# Mutations in a minibinder designed against cytochrome c

The target was cytochrome c from a Gemmatimonadales bacterium.

Target sequence: MRWAVFPCLLALAAAPMQRAAAQAGGAAPKVTEQEYEGWRQYSVHCARCHGQDVLGNPVAANLLESVAPGGPAAEKEVFLKVVQQGRPPRGMPAFAGTMTPAQMEATYAYVRGRAEKRVPAGRPQRPGA

Starting binder sequence: GPSEEEIKKYLAAIKEMIEIYDKLYAEASKKAKENGEDFEEQIEKANKKHNKAVKKLAKKYGL

The two are predicted to dock like this:
């Protein structure tokens, strides 16, 4: 069923998620272990330029747009390559000497989860906490 | 493409944004170590402060 694998348009109808994330009464949603580690790695290494919770800012690329279908990092392999090598002429450093491959994979999982609306904004709840 | 002056402005904004973050991250890391506070909580607070600072910085650079 190929039509069932195009979730990108359904993400625009996620208005309740904004309201629920902000006003849901305190419990952060649970994510996978990899997504939680991704949030940690993103917060330490990526948020400094790309904005808290992958929300973007006026200065650096909006990663939700970058990983969206048709975006310049829509494919996982492209995303990981950009994180490994950076884009130094554009002000993005290489992370190959700073992050392990597993940490880069976790970061991708978090950013993808944010883009697919599986992981709402805010600090996620650690699984098993 | 963007002019040389626009590129310089953009790179200067990125540099200042990183400098602000590095100070906030150092403070968050110190609080977590010295006070026994949750590191994830302290980095989340640092990121919120940084986001506000970046909005002001963007206005400063006309971004």
């Amino acid at each position: 069923m190929r039509w069932a694998v195009f979730p990108c348009l359904l993400a625009l109808a996620a208005a309740p998620m904004q309201r629920a994330a902000a006003q849901a009464g305190g419990a952060a949603p649970k994510v996978t272990e990899q997504e939680y580690e991704g949030w940690r790695q993103y917060s330490v290494h990526c948020a400094r330029c790309h904005g808290q919770d992958v929300l973007g800012n006026p200065v650096a690329a909006n990663l939700l747009e970058s990983v969206a279908p048709g975006g310049p990092a829509a494919e996982k392999e492209v995303f990981l390559k950009v994180v490994q090598q950076g884009r130094p002429p554009r002000g993005m450093p290489a992370f190959a000497g700073t992050m392990t491959p597993a940490q880069m994979e976790a970061t991708y999982a978090y950013v993808r989860g944010r883009a697919e609306k599986r992981v709402p904004a805010g600090r996620p709840q650690r699984p098993g906490a | 493409g963007p002019s040389e002056e626009e590129i310089k402005k953009y790179l200067a904004a990125i540099k200042e944004m990183i400098e602000i973050y590095d100070k906030l991250y150092a403070e968050a890391s110190k609080k977590a170590k010295e006070n026994g506070e949750d590191f994830e909580e302290q980095i989340e607070k640092a990121n919120k402060k940084h986001n506000k600072a970046v909005k002001k910085l963007a206005k400063k650079y006309g971004l």

All structures and changes in binding described here were predicted computationally, not measured.

## L11F+Y21V+E44V

The binder mutations L11F+Y21V+E44V reduced predicted binding relative to the starting design, the initial parent sequence. They enlarged one side chain and shrank another in helix 1, and removed a negative charge from helix 2. Neither binder could be placed reliably on the target, so no contact explained the decline.

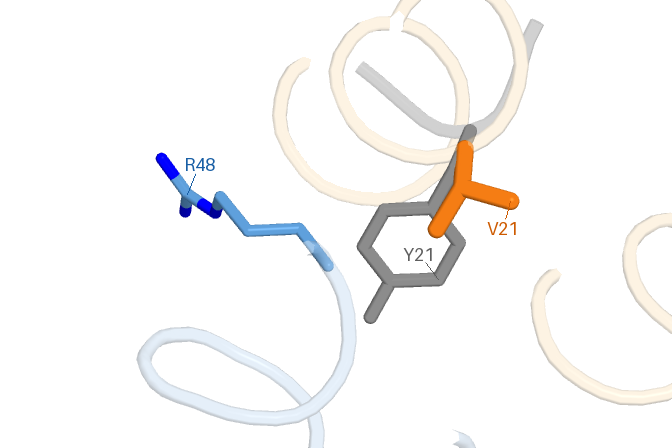
Y21V near target R48, with the old binder laid onto the new pose; in close-ups, old side chains are gray, new ones orange and target residues blue. These views use one predicted model apiece and draw its polar contacts as dashes; the text follows the consensus of the predictions, so the two can differ.

## H50F

Predicted binding was also reduced by H50F, in the binder's second helix. Phenylalanine kept an aromatic ring but lacked histidine's hydrogen-bonding nitrogens. With the pose still uncertain, it was unclear whether this difference mattered.

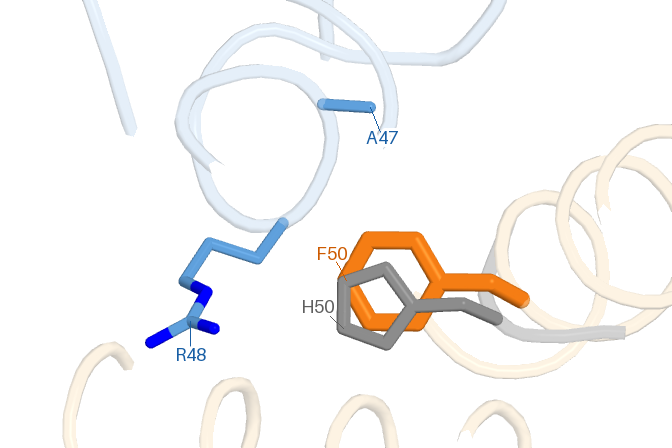
H50F beside target A47 and R48.

## E40K

E40K, a charge reversal in helix 2, reduced predicted binding. The mutant again lacked a dependable pose, and no particular interaction could be held responsible.

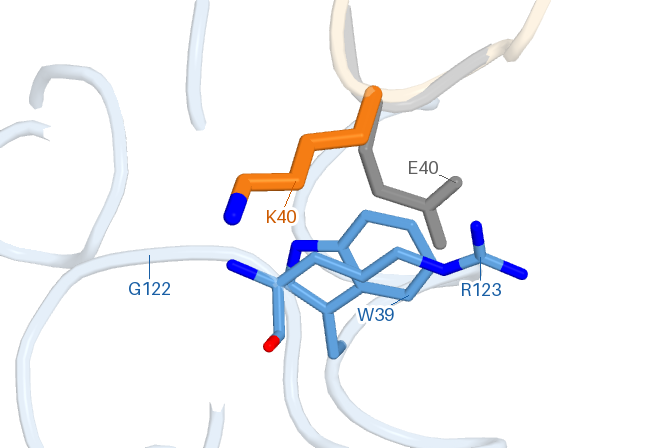
E40K with target W39, G122 and R123, the old binder laid onto the new pose.

## K48L

With K48L, predicted binding was essentially unchanged. Exchanging a charged side chain for a hydrophobic one in helix 2 did not settle the binder's placement, and the parent sequence was retained.

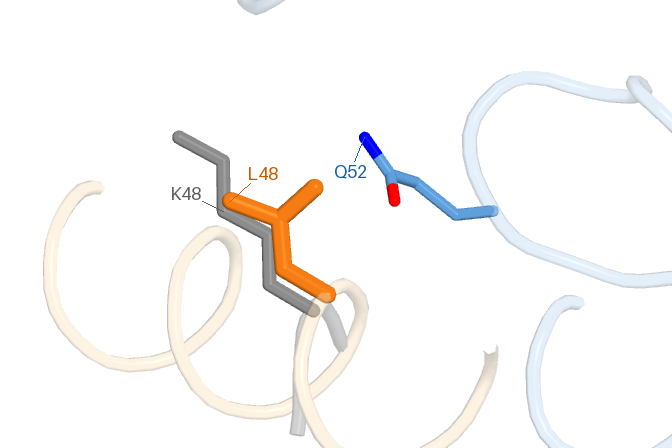
K48L near target Q52.

## A13R+I14V+E41D

A13R+I14V+E41D left predicted binding about the same. This mutant added a positive charge to helix 1 and shortened one side chain in each helix, but its position on the target remained unresolved.

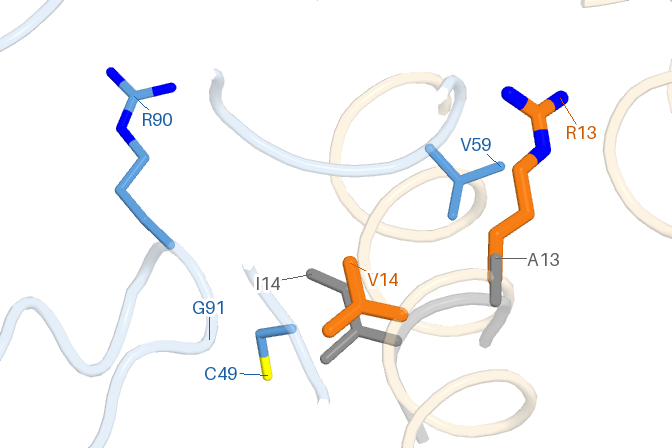
I14V and A13R with target C49, V59, R90 and G91.

## E40D

E40D improved predicted binding, and the mutant became the parent sequence. A defined pose emerged, in which binder D40, in helix 2, hydrogen-bonded to target Y36, rested against Y36 and W39, and formed salt bridges with R40 and R126. A negative charge suited these arginines, consistent with the decline seen for lysine. Glutamate had carried the same charge, however, so the shorter, less flexible aspartate probably positioned its carboxylate more favorably.

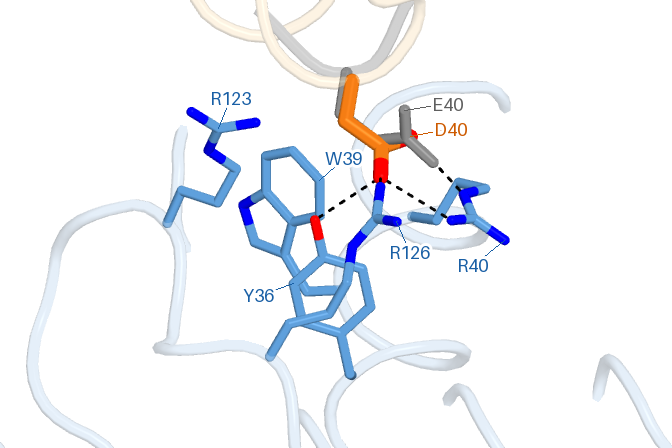
E40D among target Y36, W39, R40, R123 and R126.

## I18M

Predicted binding was little changed by I18M, which was not retained. In helix 1, isoleucine had lain against target R48 and C49, whereas methionine reached only C49. The position appeared to tolerate either hydrophobic shape.

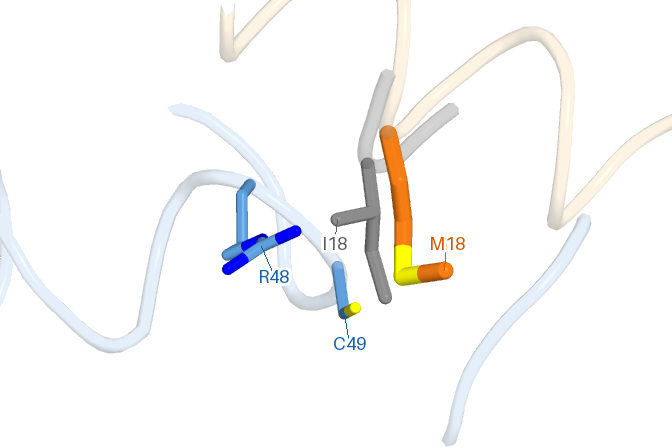
I18M beside target R48 and C49.

## I43Q

The helix 2 mutation I43Q reduced predicted binding. Glutamine preserved isoleucine's contact with target S43 and also reached W39. Elsewhere, binder I14, E44 and N47 gained interactions, but M17 and I18 parted from target R48, and Y21 lost its hydrogen bond to the backbone of target V44. A polar amide may have fitted this site less well than a branched hydrocarbon, disturbing helix 1 in turn.

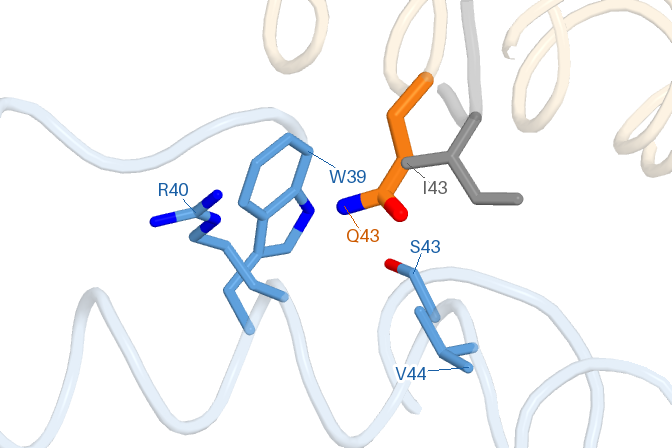
I43Q with target W39, R40, S43 and V44.

## E41R+E44D+N47Q

Together, E41R+E44D+N47Q made no appreciable difference to predicted binding and were set aside. All lay in helix 2. Position 41 only grazed target R123 with either charge. D44 still touched R123 but lacked glutamate's salt bridge and its contact with target W39. Q47 stayed against target Q52 and hydrogen-bonded to the S43 side chain instead of its backbone.

Binder Y21 gained contact with target A47 but lost its hydrogen bond to V44, while binder M17 left R48 and binder D38 lost its salt bridge to R123. These losses were evidently tolerated or offset.

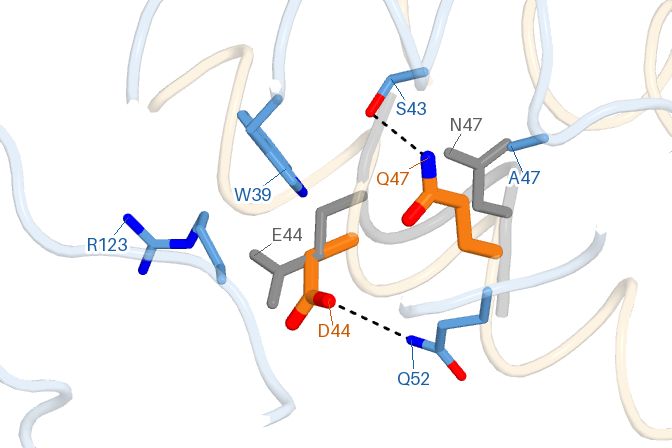
N47Q and E44D with target W39, S43, A47, Q52 and R123.

## Y10R+Y21W

Y10R+Y21W greatly improved predicted binding, and both helix 1 mutations were carried forward. Y10 had merely brushed target P58 and V59, whereas R10 hydrogen-bonded to the P58 backbone. W21 kept tyrosine's hydrogen bond to the backbone of target V44 and its contact with R48, gave up the bond to S43, and added packing against V44.

Binder I14 and I43 gained contact with target V59 and V44, respectively, and N47 bonded to the S43 side chain, although M17 and I18 lost contacts around target R48 and C49. The indole plausibly covered more surface while still donating a hydrogen bond, but its contribution could not be separated from that of R10.

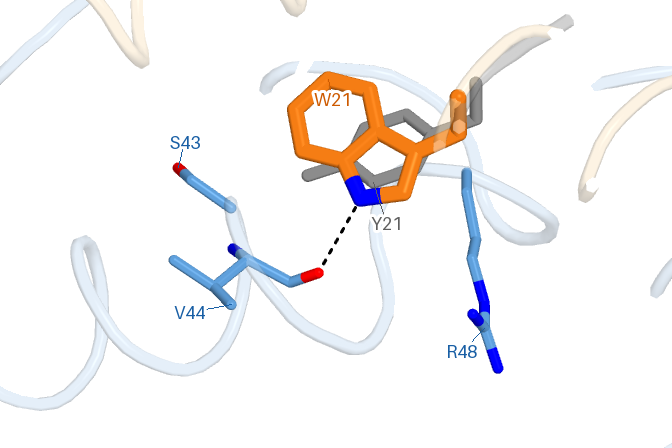
Y21W beside target S43, V44 and R48.

## D40M

Replacing the binder's aspartate in D40M reduced predicted binding. Methionine lay against target W39 and R40 but could not reproduce the hydrogen bond to Y36 or the salt bridges to R40 and R126. Binder Y25 and N47 also lost interactions with target V44 and S43. New contacts from binder M17 and L63 apparently did not compensate, suggesting that position 40 needed its carboxylate more than hydrophobic bulk.

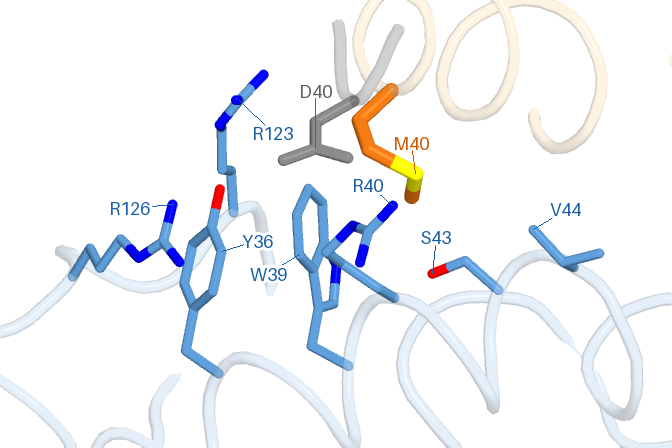
D40M with target Y36, W39, R40, S43, V44, R123 and R126.

## A13Y

Predicted binding fell with A13Y, in helix 1. Tyrosine pressed against target V59, which alanine had scarcely reached, while binder M17 exchanged V59 for C49 and binder N51 gained contact with target Q52. The ring may have displaced methionine from a better arrangement, although the contacts alone did not establish this.

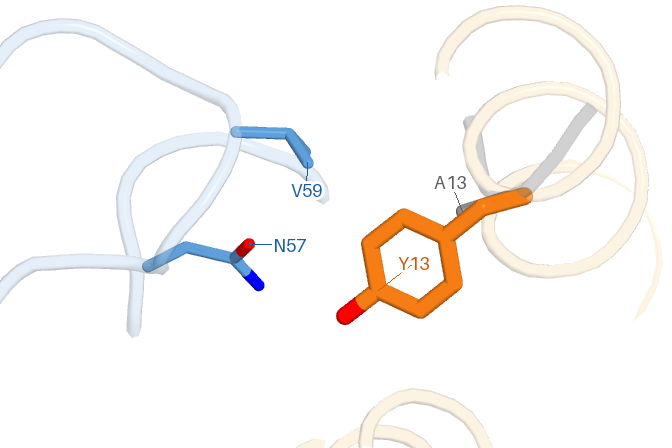
A13Y near target N57 and V59.

## A58V

A58V improved predicted binding and supplied the next parent sequence. Both residues, late in helix 2, contacted target P58, and binder M17 regained contact with target C49 in the mutant. Valine's additional methyl groups probably made a closer hydrophobic fit against the proline ring.

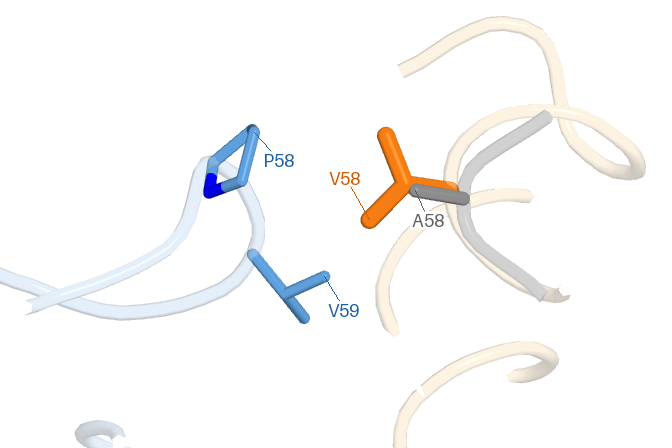
A58V beside target P58 and V59.

## N47M

Predicted binding was sharply reduced by N47M. From the middle of helix 2, asparagine had hydrogen-bonded to both the backbone and side chain of target S43. Methionine touched target A47 and Q52 but made neither bond, and binder M17 and I43 lost contact with target C49 and S43, respectively. Glutamine had retained a bond to S43 in the earlier, neutral triple mutant, so an amide appeared important here.

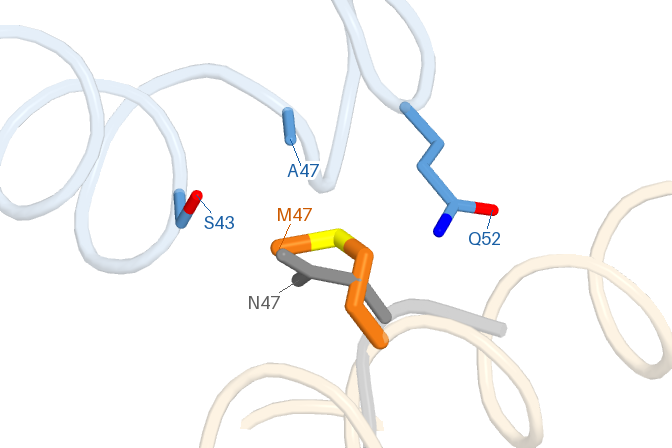
N47M with target S43, A47 and Q52.

## M17W+D40Y+E44K

M17W+D40Y+E44K caused a large reduction in predicted binding, and the pose became unreliable. In the parent sequence, binder M17 had lain against target C49 and V59, D40 had engaged Y36, W39 and neighboring arginines, and E44 had paired with R123. Removing both acids and adding a lysine probably disfavored this basic patch, although the bulky tryptophan in helix 1 could also have contributed.

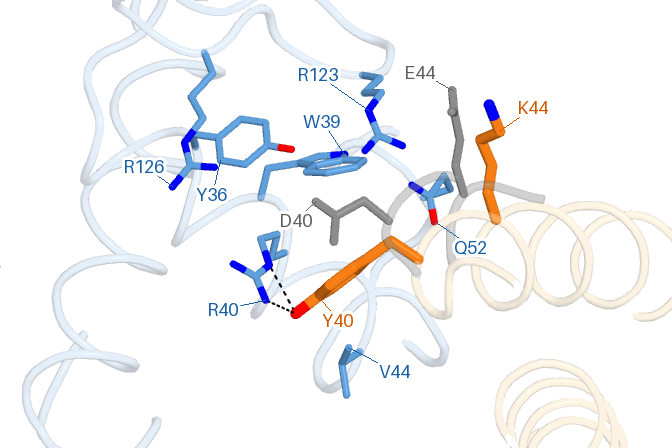
D40Y and E44K with target Y36, W39, R40, V44, Q52, R123 and R126.

## N35D+H50Q+N51D

N35D+H50Q+N51D improved predicted binding and was retained. Position 35, at the end of helix 1, made no persistent target contact before or after. In helix 2, Q50 kept histidine's contact with target R48 and added a hydrogen bond to its backbone. D51 settled against target Q52, which asparagine had only skimmed, and bonded to its backbone.

Binder I14 also reached target G91, and E44 gained a hydrogen bond with target Q52 involving the backbone. Polar side chains plausibly suited the exposed backbone of this target loop, though no mutation was tested alone.

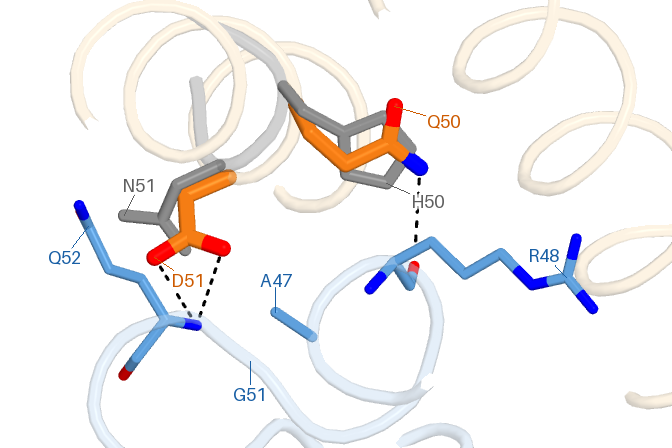
N51D and H50Q with target A47, R48, G51 and Q52.

## The resulting design

The best design combined Y10R+Y21W+N35D+E40D+H50Q+N51D+A58V. Its predicted binding was greatly improved over the start, and its interface was modelled with confidence.

Final binder sequence: GPSEEEIKKRLAAIKEMIEIWDKLYAEASKKAKEDGEDFDEQIEKANKKQDKAVKKLVKKYGL

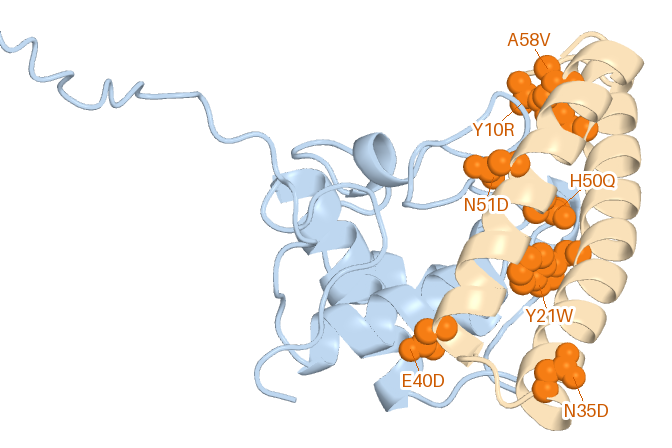
The whole final complex, with the target pale blue, the binder pale orange and side chains that differ from the start shown as orange spheres.

## What the predictions favored

The predictions favored acidic binder residues facing the target's arginines. The clearest case was aspartate at position 40, which in the final complex bonded to target Y36, lay against W39 and paired with R40. Binder D38 and E44 paired with target R123, although those salt bridges had been lost without a net penalty in one mutant.

At the center, the predictions favored an amide at binder position 47 to hydrogen-bond with target S43. Polar Q50 and D51, supported only as part of a combination, engaged the backbone of target R48 and Q52.

Hydrophobic binder residues supplied the surrounding contacts. I43 lay against target S43 and V44, with Y25 and F39 also on V44, and V58 fitted against target P58. W21 combined a large ring with a hydrogen bond to the V44 backbone. It had been introduced with R10, whose bond to P58 was not among the final contacts. Binder L11, I14, M17 and I18 covered the target surface formed by R48, C49, V59, R90 and G91.

The predictions argued against lysine, methionine or even glutamate in place of binder D40, methionine at 47, glutamine at 43 and tyrosine at 13, and less informatively against phenylalanine at 50. Overall, they favored a short acid beside the target's basic patch, hydrogen-bonding side chains at its serine and exposed backbone, and well-fitted hydrophobic groups around its valines and P58.